Designing a minibinder against a Pseudomonas DUF7673 protein

An arginine stood out at this site on the DUF7673 domain-containing protein from Pseudomonas: a long, positive side chain on a helix rich in leucine and isoleucine. All structures and binding effects described here were computed, and none was checked by experiment.

Target sequence: MTFSRLKSDDFLGAGCGEVSAGVDDNMTWALRTLIITAIEEGPHSEAAACFLLAWYDADTHGGFSLQQLWSMDDKLLSAVRLVFHWLGERKVRPEDLGLELAFKIIGRRQTP

Starting binder, 63 residues: MAKKKKGKKSKKEKKKEKIEALLEILTELIEKYKNNSGVSKKFLERMIESLLEAINEIAKDMQ

A model of the two together, with the target as the first chain:
């Protein structure tokens, strides 16, 4: 049996039949893009992880070097711009978005 | 059978590990959605849908 397509209503019940308009779709897309990239073992994973982890806990993981932007493709750069802009407007932590486990997983995968 | 190596991972094995990490994240987001965690339900719905889409794309490529 191969992996069948998973749907949100398989996990959230009948009350999730429609995505609500007006959610910040750009921020959601940006965070998804960065998290997926950071979990990959690809050429961009370190830069994505460093960016996210500097937001989450720079004391533990270090800051983000601006030269790492040079290793990013256009898609990843767009995601970084959106998150950076949003963080300049609001004091929001990954924990406030429910993402603390995602960021802990990213931190563990980036530890040499 | 998946090819497992002592020092080198196959492309399929890397994709499986990525799916496992994403499923772990997804499970927690679904828990927060169900448990009225104080996190925006609209944001959680969008993130859950987006991560499911990513998992489905990776799983499709594992055939």
């Amino acid at each position: 049996m191969t992996f069948s397509r998973l749907k949100s209503d398989d996990f959230l019940g009948a009350g999730c039949g429609e995505v609500s308009a007006g959610v910040d779709d750009n921020m959601t897309w940006a965070l998804r893009t960065l998290i997926i990239t950071a979990i990959e073992e690809g050429p961009h994973s370190e830069a994505a992880a460093c960016f996210l982890l500097a937001w989450y806990d720079a004391d533990t993981h270090g800051g983000f070097s601006l030269q790492q932007l040079w290793s990013m493709d256009d898609k990843l750069l767009s995601a970084v711009r959106l998150v950076f802009h949003w963080l300049g407007e609001r004091k929001v932590r990954p924990e406030d978005l429910g993402l603390e486990l995602a960021f802990k997983i990213i931190g563990r995968r980036q530890t040499p | 059978m998946a090819k497992k190596k002592k020092g080198k991972k196959s492309k399929k094995e890397k994709k499986k590990e990525k799916i496992e990490a994403l499923l772990e994240i997804l499970t927690e987001l679904i828990e927060k959605y169900k448990n009225n965690s104080g996190v925006s339900k609209k944001f959680l719905e969008r993130m859950i849908e987006s991560l499911l889409e990513a998992i489905n794309e990776i799983a499709k490529d594992m055939q």

That arginine was the target's Arg32. The binder's second helix lay against it and the target's Leu31 and Ile36, while its first helix covered the target's Ile39, Ala102 and Ile105. Each variant carried two substitutions in the binder and was compared with the template, the best design up to that point.

(1) With arginine in place of Lys32 and lysine in place of Arg46, predicted affinity fell. Binder position 46 still paired with the target's Asp25, but position 32 lost its salt bridge to the target's Glu100, a possible cause. The template was kept.

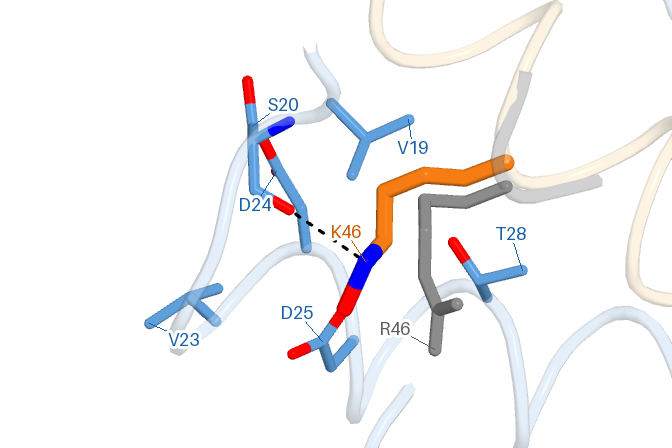
Lysine in place of Arg46 near the target's Asp25 and Thr28, with the old side chain gray, the new one orange and target residues blue. Only one of the repeated predictions is pictured each time, with dashes for its possible hydrogen bonds; the description keeps to bonds found in a majority of the models.

(2) Alanine in place of Lys3 and aspartate in place of Glu28 ranked better, and both were carried forward. Position 3 had no lasting target contact. The shorter acid at 28 still touched the target's Leu101 but, in this model, stood clear of its Glu100, perhaps easing repulsion.

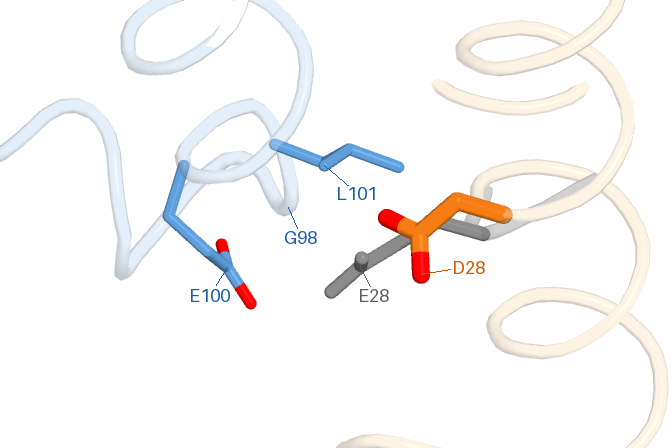
Aspartate in place of Glu28, with the target's Glu100 and Leu101.

(3) Phenylalanine in place of Leu22 and histidine in place of Leu51 raised predicted affinity, giving a new template. The leucines had only grazed the target, whereas the phenylalanine rested on its Ile36 and Ile39 and the histidine on its Ile36. The rings probably covered this nonpolar patch more fully. The binder also shifted, and its Lys42 gained a salt bridge to the target's Asp25.

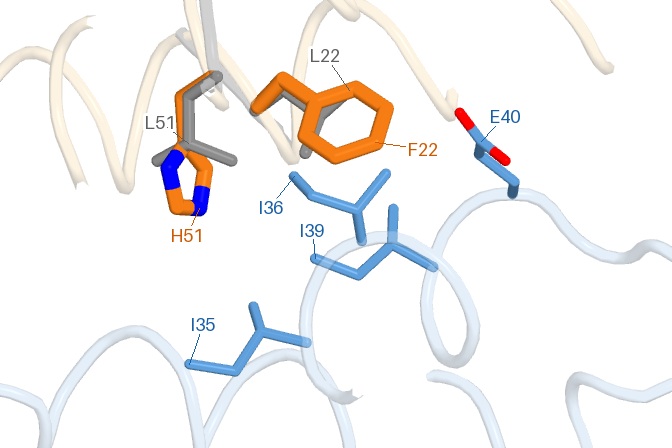
Phenylalanine in place of Leu22 and histidine in place of Leu51 by the target's Ile36 and Ile39, with the old binder overlaid on the new pose.

(4) Aspartate in place of Lys18 and isoleucine in place of Phe43 ranked far worse and were dropped. The binder could not be placed reliably. Phe43 had nestled among the target's Thr28, Leu31, Leu97 and Leu99, a space isoleucine might underfill, and an acid at 18 might be repelled by the target's Glu40 and Glu41.

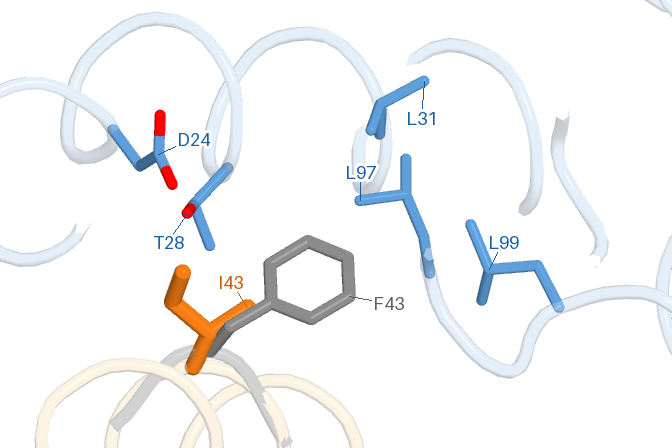
Isoleucine in place of Phe43, overlaid on the template's pose by the target's Leu31, Leu97 and Leu99.

(5) Given isoleucine in place of Phe22 and lysine in place of Glu24, the design ranked worse and was set aside. Isoleucine reached the target's Ile36 but not its Ile39, and lysine only brushed its Ile105. The binder's Lys42 also lost its salt bridge, although Lys18 gained one. Thinner nonpolar coverage was a plausible cause.

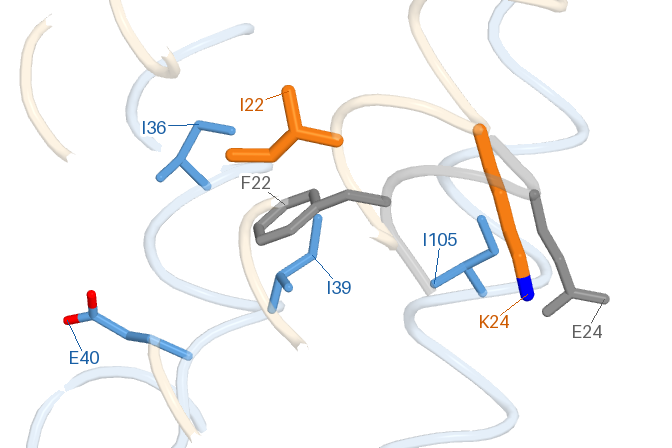
Isoleucine in place of Phe22 and lysine in place of Glu24, with the target's Ile36, Ile39 and Ile105.

(6) Predicted affinity rose with serine in place of Met1 and arginine in place of Glu57, and this became the template. Neither original residue had held a steady contact, nor did the serine. The arginine formed a salt bridge with the target's Glu40, the likelier source of the gain. Elsewhere, the binder's Glu49 paired with the target's Arg32, while its Lys32 parted from the target's Glu100.

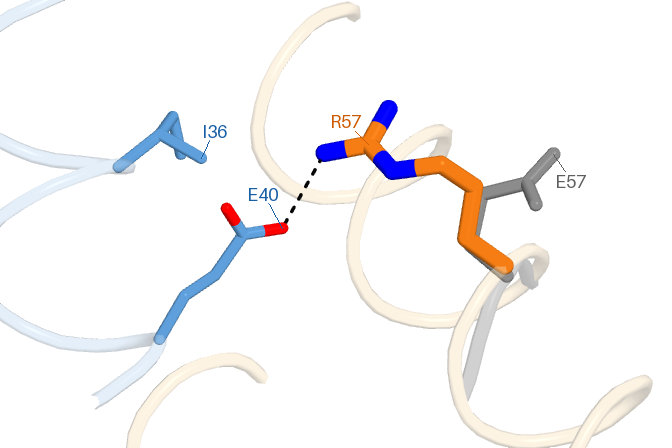
Arginine in place of Glu57, with the target's Ile36 and Glu40.

(7) Methionine in place of Ile25 and phenylalanine in place of Met47 lowered predicted affinity sharply, so neither was kept. No dependable pose emerged. Ile25 had sat on the target's Ala102 and Ile105, and Met47 among its Leu31, Arg32, Ile35 and Leu99. A rigid ring may not have fitted where flexible methionine did, though either substitution could have been responsible.

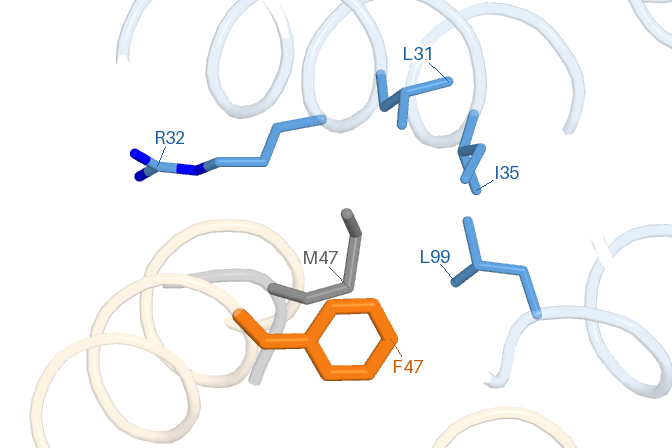
Phenylalanine in place of Met47, overlaid on the template's pose by the target's Leu31, Arg32, Ile35 and Leu99.

(8) The variant with histidine in place of Val39 and leucine in place of Glu53 ranked far worse and was discarded. Valine had leaned on the target's Leu97 from the loop between the binder's helices. The pose moved, and neither new residue made a lasting contact. Losing the loop's nonpolar foothold may have contributed.

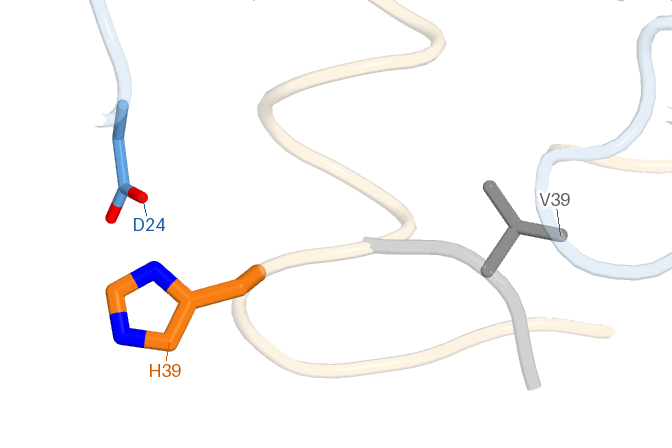
Histidine in place of Val39 near the target's Asp24, with the old binder overlaid on the new pose.

(9) Leucine in place of Lys4 and glutamate in place of Ser50 brought a large fall in predicted affinity and were rejected. Position 4 stayed off the interface. Serine had hydrogen-bonded to the target's Arg32 and touched its Ile36. Glutamate made a salt bridge to that arginine but left the isoleucine, and the binder's Arg46 and Met47 lost contacts, suggesting that the larger side chain disturbed the fit.

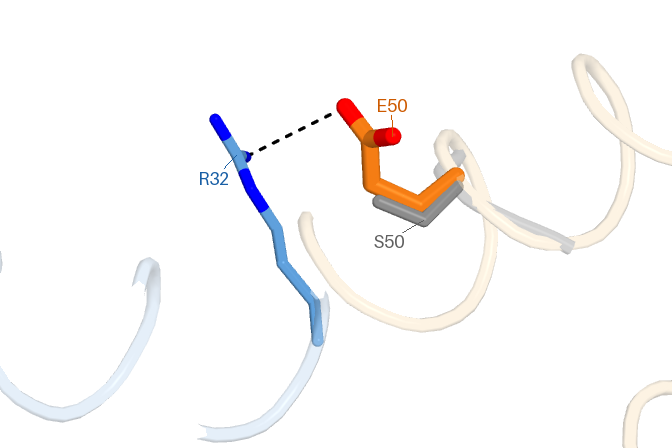
Glutamate in place of Ser50 by the target's Arg32, with the old binder overlaid on the new pose.

(10) With leucine in place of Glu24 and aspartate in place of Ser40, the ranking held level and the template stayed. Leucine lay on the target's Ile105 as glutamate had, so that contact apparently needed no charge. Aspartate, like serine, only skimmed the target around Gly22.

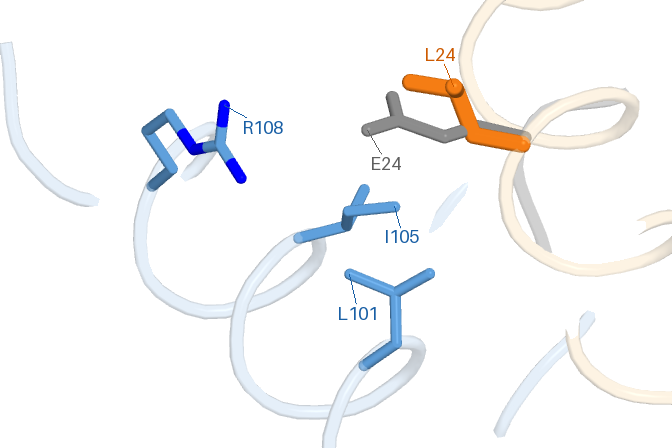
Leucine in place of Glu24, with the target's Leu101, Ile105 and Arg108.

(11) Serine in place of Ala2 and histidine in place of Val39 ranked worse and were not retained. Position 2 had no steady contact. This time histidine touched the target's Leu97 and Gly98 and hydrogen-bonded to the backbone of its Asp96. These contacts did not explain the decline, but both variants with this histidine hinted that compact valine suited the loop better.

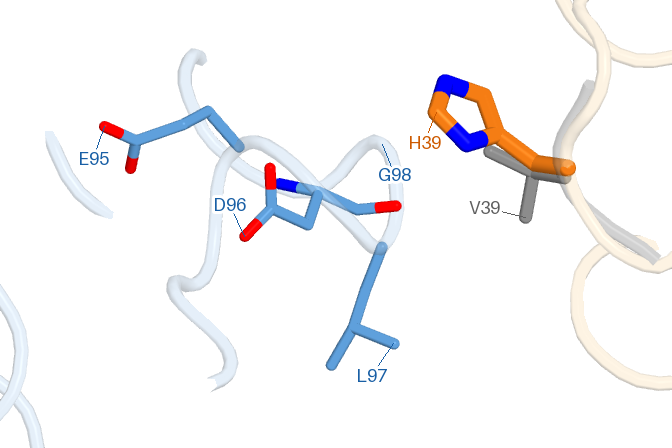
Histidine in place of Val39, with the target's Asp96, Leu97 and Gly98.

(12) Aspartate in place of Glu17 and aspartate in place of Ala21 left predicted affinity about the same, and the template stood. Position 17 still only grazed the target's Arg109. Alanine had rested on that arginine, and its replacement formed salt bridges with both Arg108 and Arg109 of the target. The cost of stripping water from the charges may have offset their attraction.

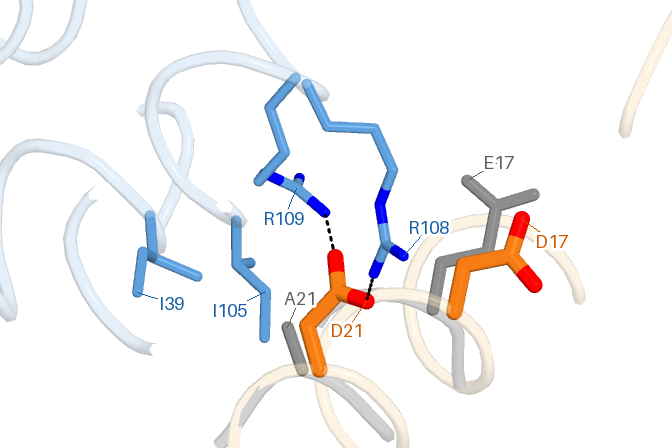
Aspartate in place of both Glu17 and Ala21, with the target's Ile105, Arg108 and Arg109.

(13) Serine in place of Ala2 and arginine in place of Lys6 ranked level with the template, which remained. Neither position held on to the target before or after. The result also suggested that histidine, rather than serine, had caused the decline in variant 11.

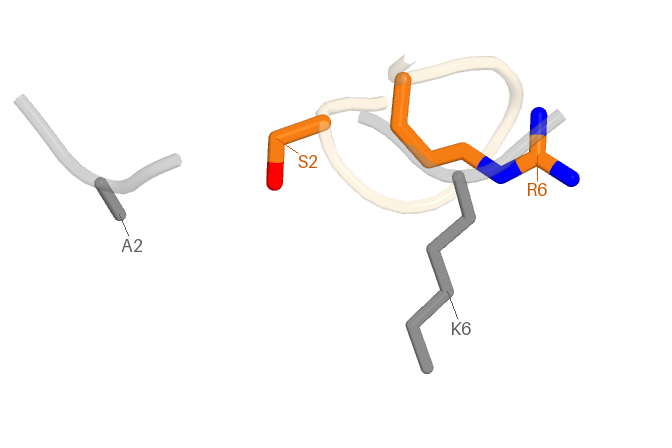
Serine in place of Ala2 and arginine in place of Lys6, with the old binder overlaid on the new pose and no target residue close enough to draw.

(14) Predicted affinity fell steeply with leucine in place of Ile25 and glycine in place of Leu29, and both were dropped. The modeled placement was unreliable. Leucine might have fitted the target's Ala102 and Ile105 less well than isoleucine. Leu29 had hardly touched the target, but glycine tends to destabilize helices and could have loosened the binder itself.

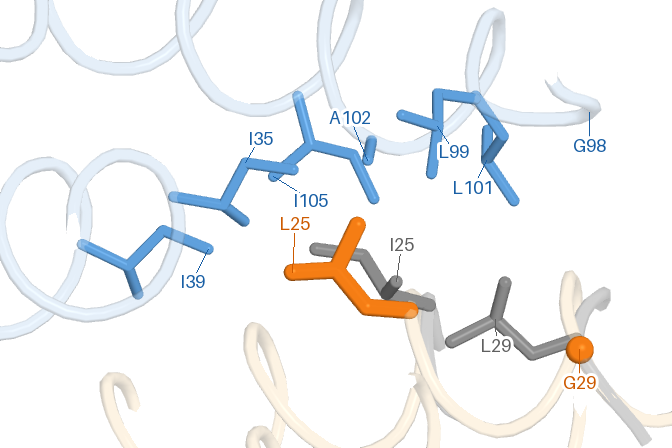
Leucine in place of Ile25 and glycine in place of Leu29, overlaid on the template's pose by the target's Leu99, Ala102 and Ile105.

(15) Valine in place of Ile25 and tyrosine in place of Phe43 ranked far worse, leaving the template unchanged. The shorter valine no longer reached the target's Ile105. Tyrosine hydrogen-bonded to the backbone of the target's Leu97 but lost its Leu99, and the binder's Met47 came away from the target's Leu31 and Ile35. One polar bond seemingly could not repay so much lost packing.

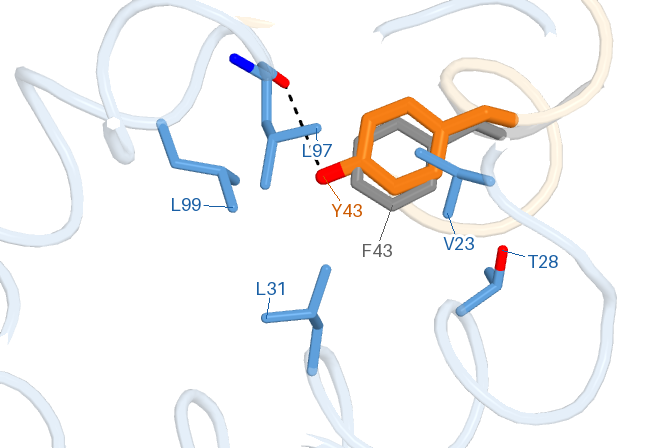
Tyrosine in place of Phe43, with the target's Leu31, Leu97 and Leu99.

(16) With tyrosine in place of Phe22 and glutamine in place of Glu24, predicted affinity fell, and neither was adopted. Tyrosine still covered the target's Ile36 and Ile39 and added a hydrogen bond to its Glu40, while glutamine stayed on its Ile105. However, the binder's Lys18 lost its bond to the target's Glu40 backbone, and its Ala54 left the target's Ile36, perhaps outweighing the gain.

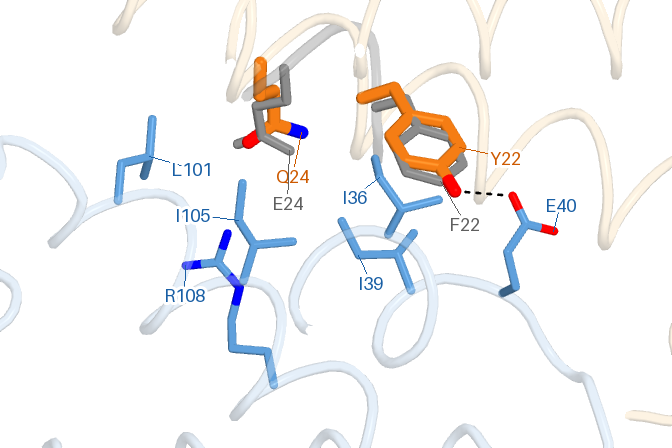
Tyrosine in place of Phe22 and glutamine in place of Glu24, with the target's Ile36, Ile39, Glu40 and Ile105.

(17) Valine in place of Ala21 and histidine in place of Arg46 ranked worse, so the template was retained. Valine touched the target's Arg109 more lightly than alanine had. Arg46 had packed against the target's Arg32, with a backbone hydrogen bond, despite their like charges. Histidine kept only the target's Thr28, suggesting that arginine's reach was useful.

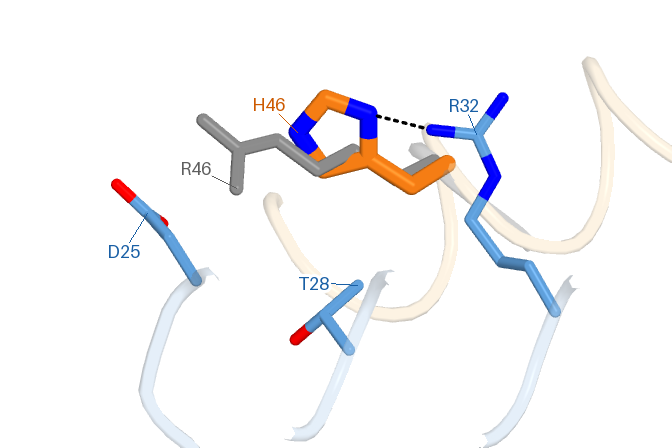
Histidine in place of Arg46, with the target's Asp25, Thr28 and Arg32.

(18) Arginine in place of Lys18 and alanine in place of Ser50 made little difference to predicted affinity and were not carried forward. Arginine traded a hydrogen bond to the backbone of the target's Glu40 for a salt bridge to its Glu41. Alanine still fitted against the target's Arg32 and Ile36 without serine's hydrogen bond, so small size may have mattered more there.

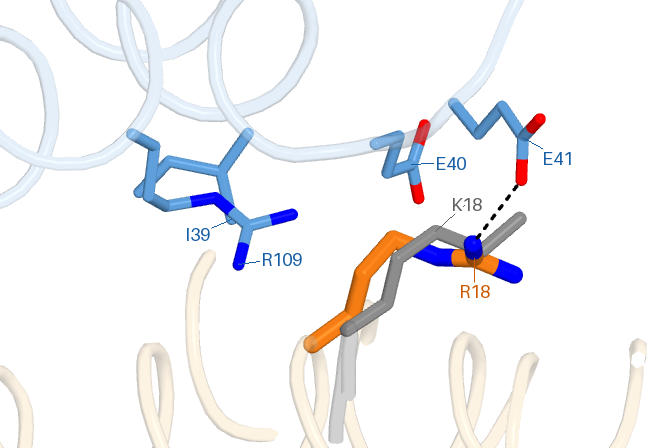
Arginine in place of Lys18, with the target's Glu40 and Glu41.

The best design was variant 6, which ranked far better than the start and had a confidently predicted interface. It carried the new binder residues Ser1, Ala3, Phe22, Asp28, His51 and Arg57.

Final binder: SAAKKKGKKSKKEKKKEKIEAFLEILTDLIEKYKNNSGVSKKFLERMIESHLEAINRIAKDMQ

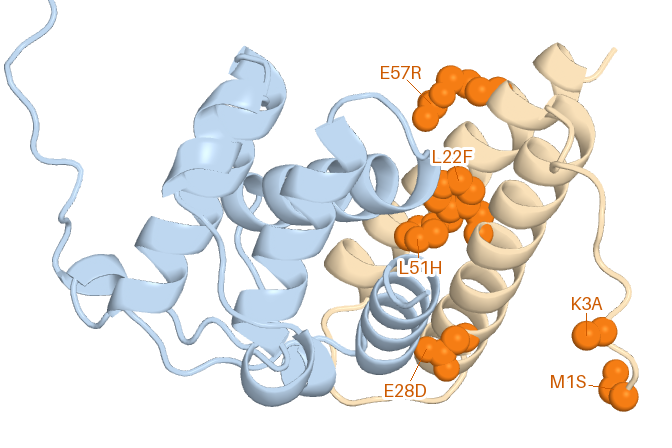
The final complex, with the target pale blue, the binder pale orange and side chains that differ from the start as orange spheres.

Because substitutions came in pairs, preferences at single positions remained inferences. The predictions favored a closely fitted nonpolar core: the binder's Phe43 and Met47 against the target's Leu31 and Leu99, Ile25 against its Ala102 and Ile105, and Val39 on its Leu97. Rings at binder positions 22 and 51, phenylalanine and histidine, suited the target's Ile36 and Ile39 patch. Beside the target's Arg32, the models favored arginine at binder position 46 and a small residue at 50, while positive side chains at 18, 42 and 57 complemented the target's Glu41, Asp25 and Glu40.

The predictions argued against reshaping binder positions 25, 43 and 47, putting histidine at 39 or glutamate at 50, and using tyrosine for either interface phenylalanine. Above all, they favored preserving close packing over adding a hydrogen bond or salt bridge at its expense.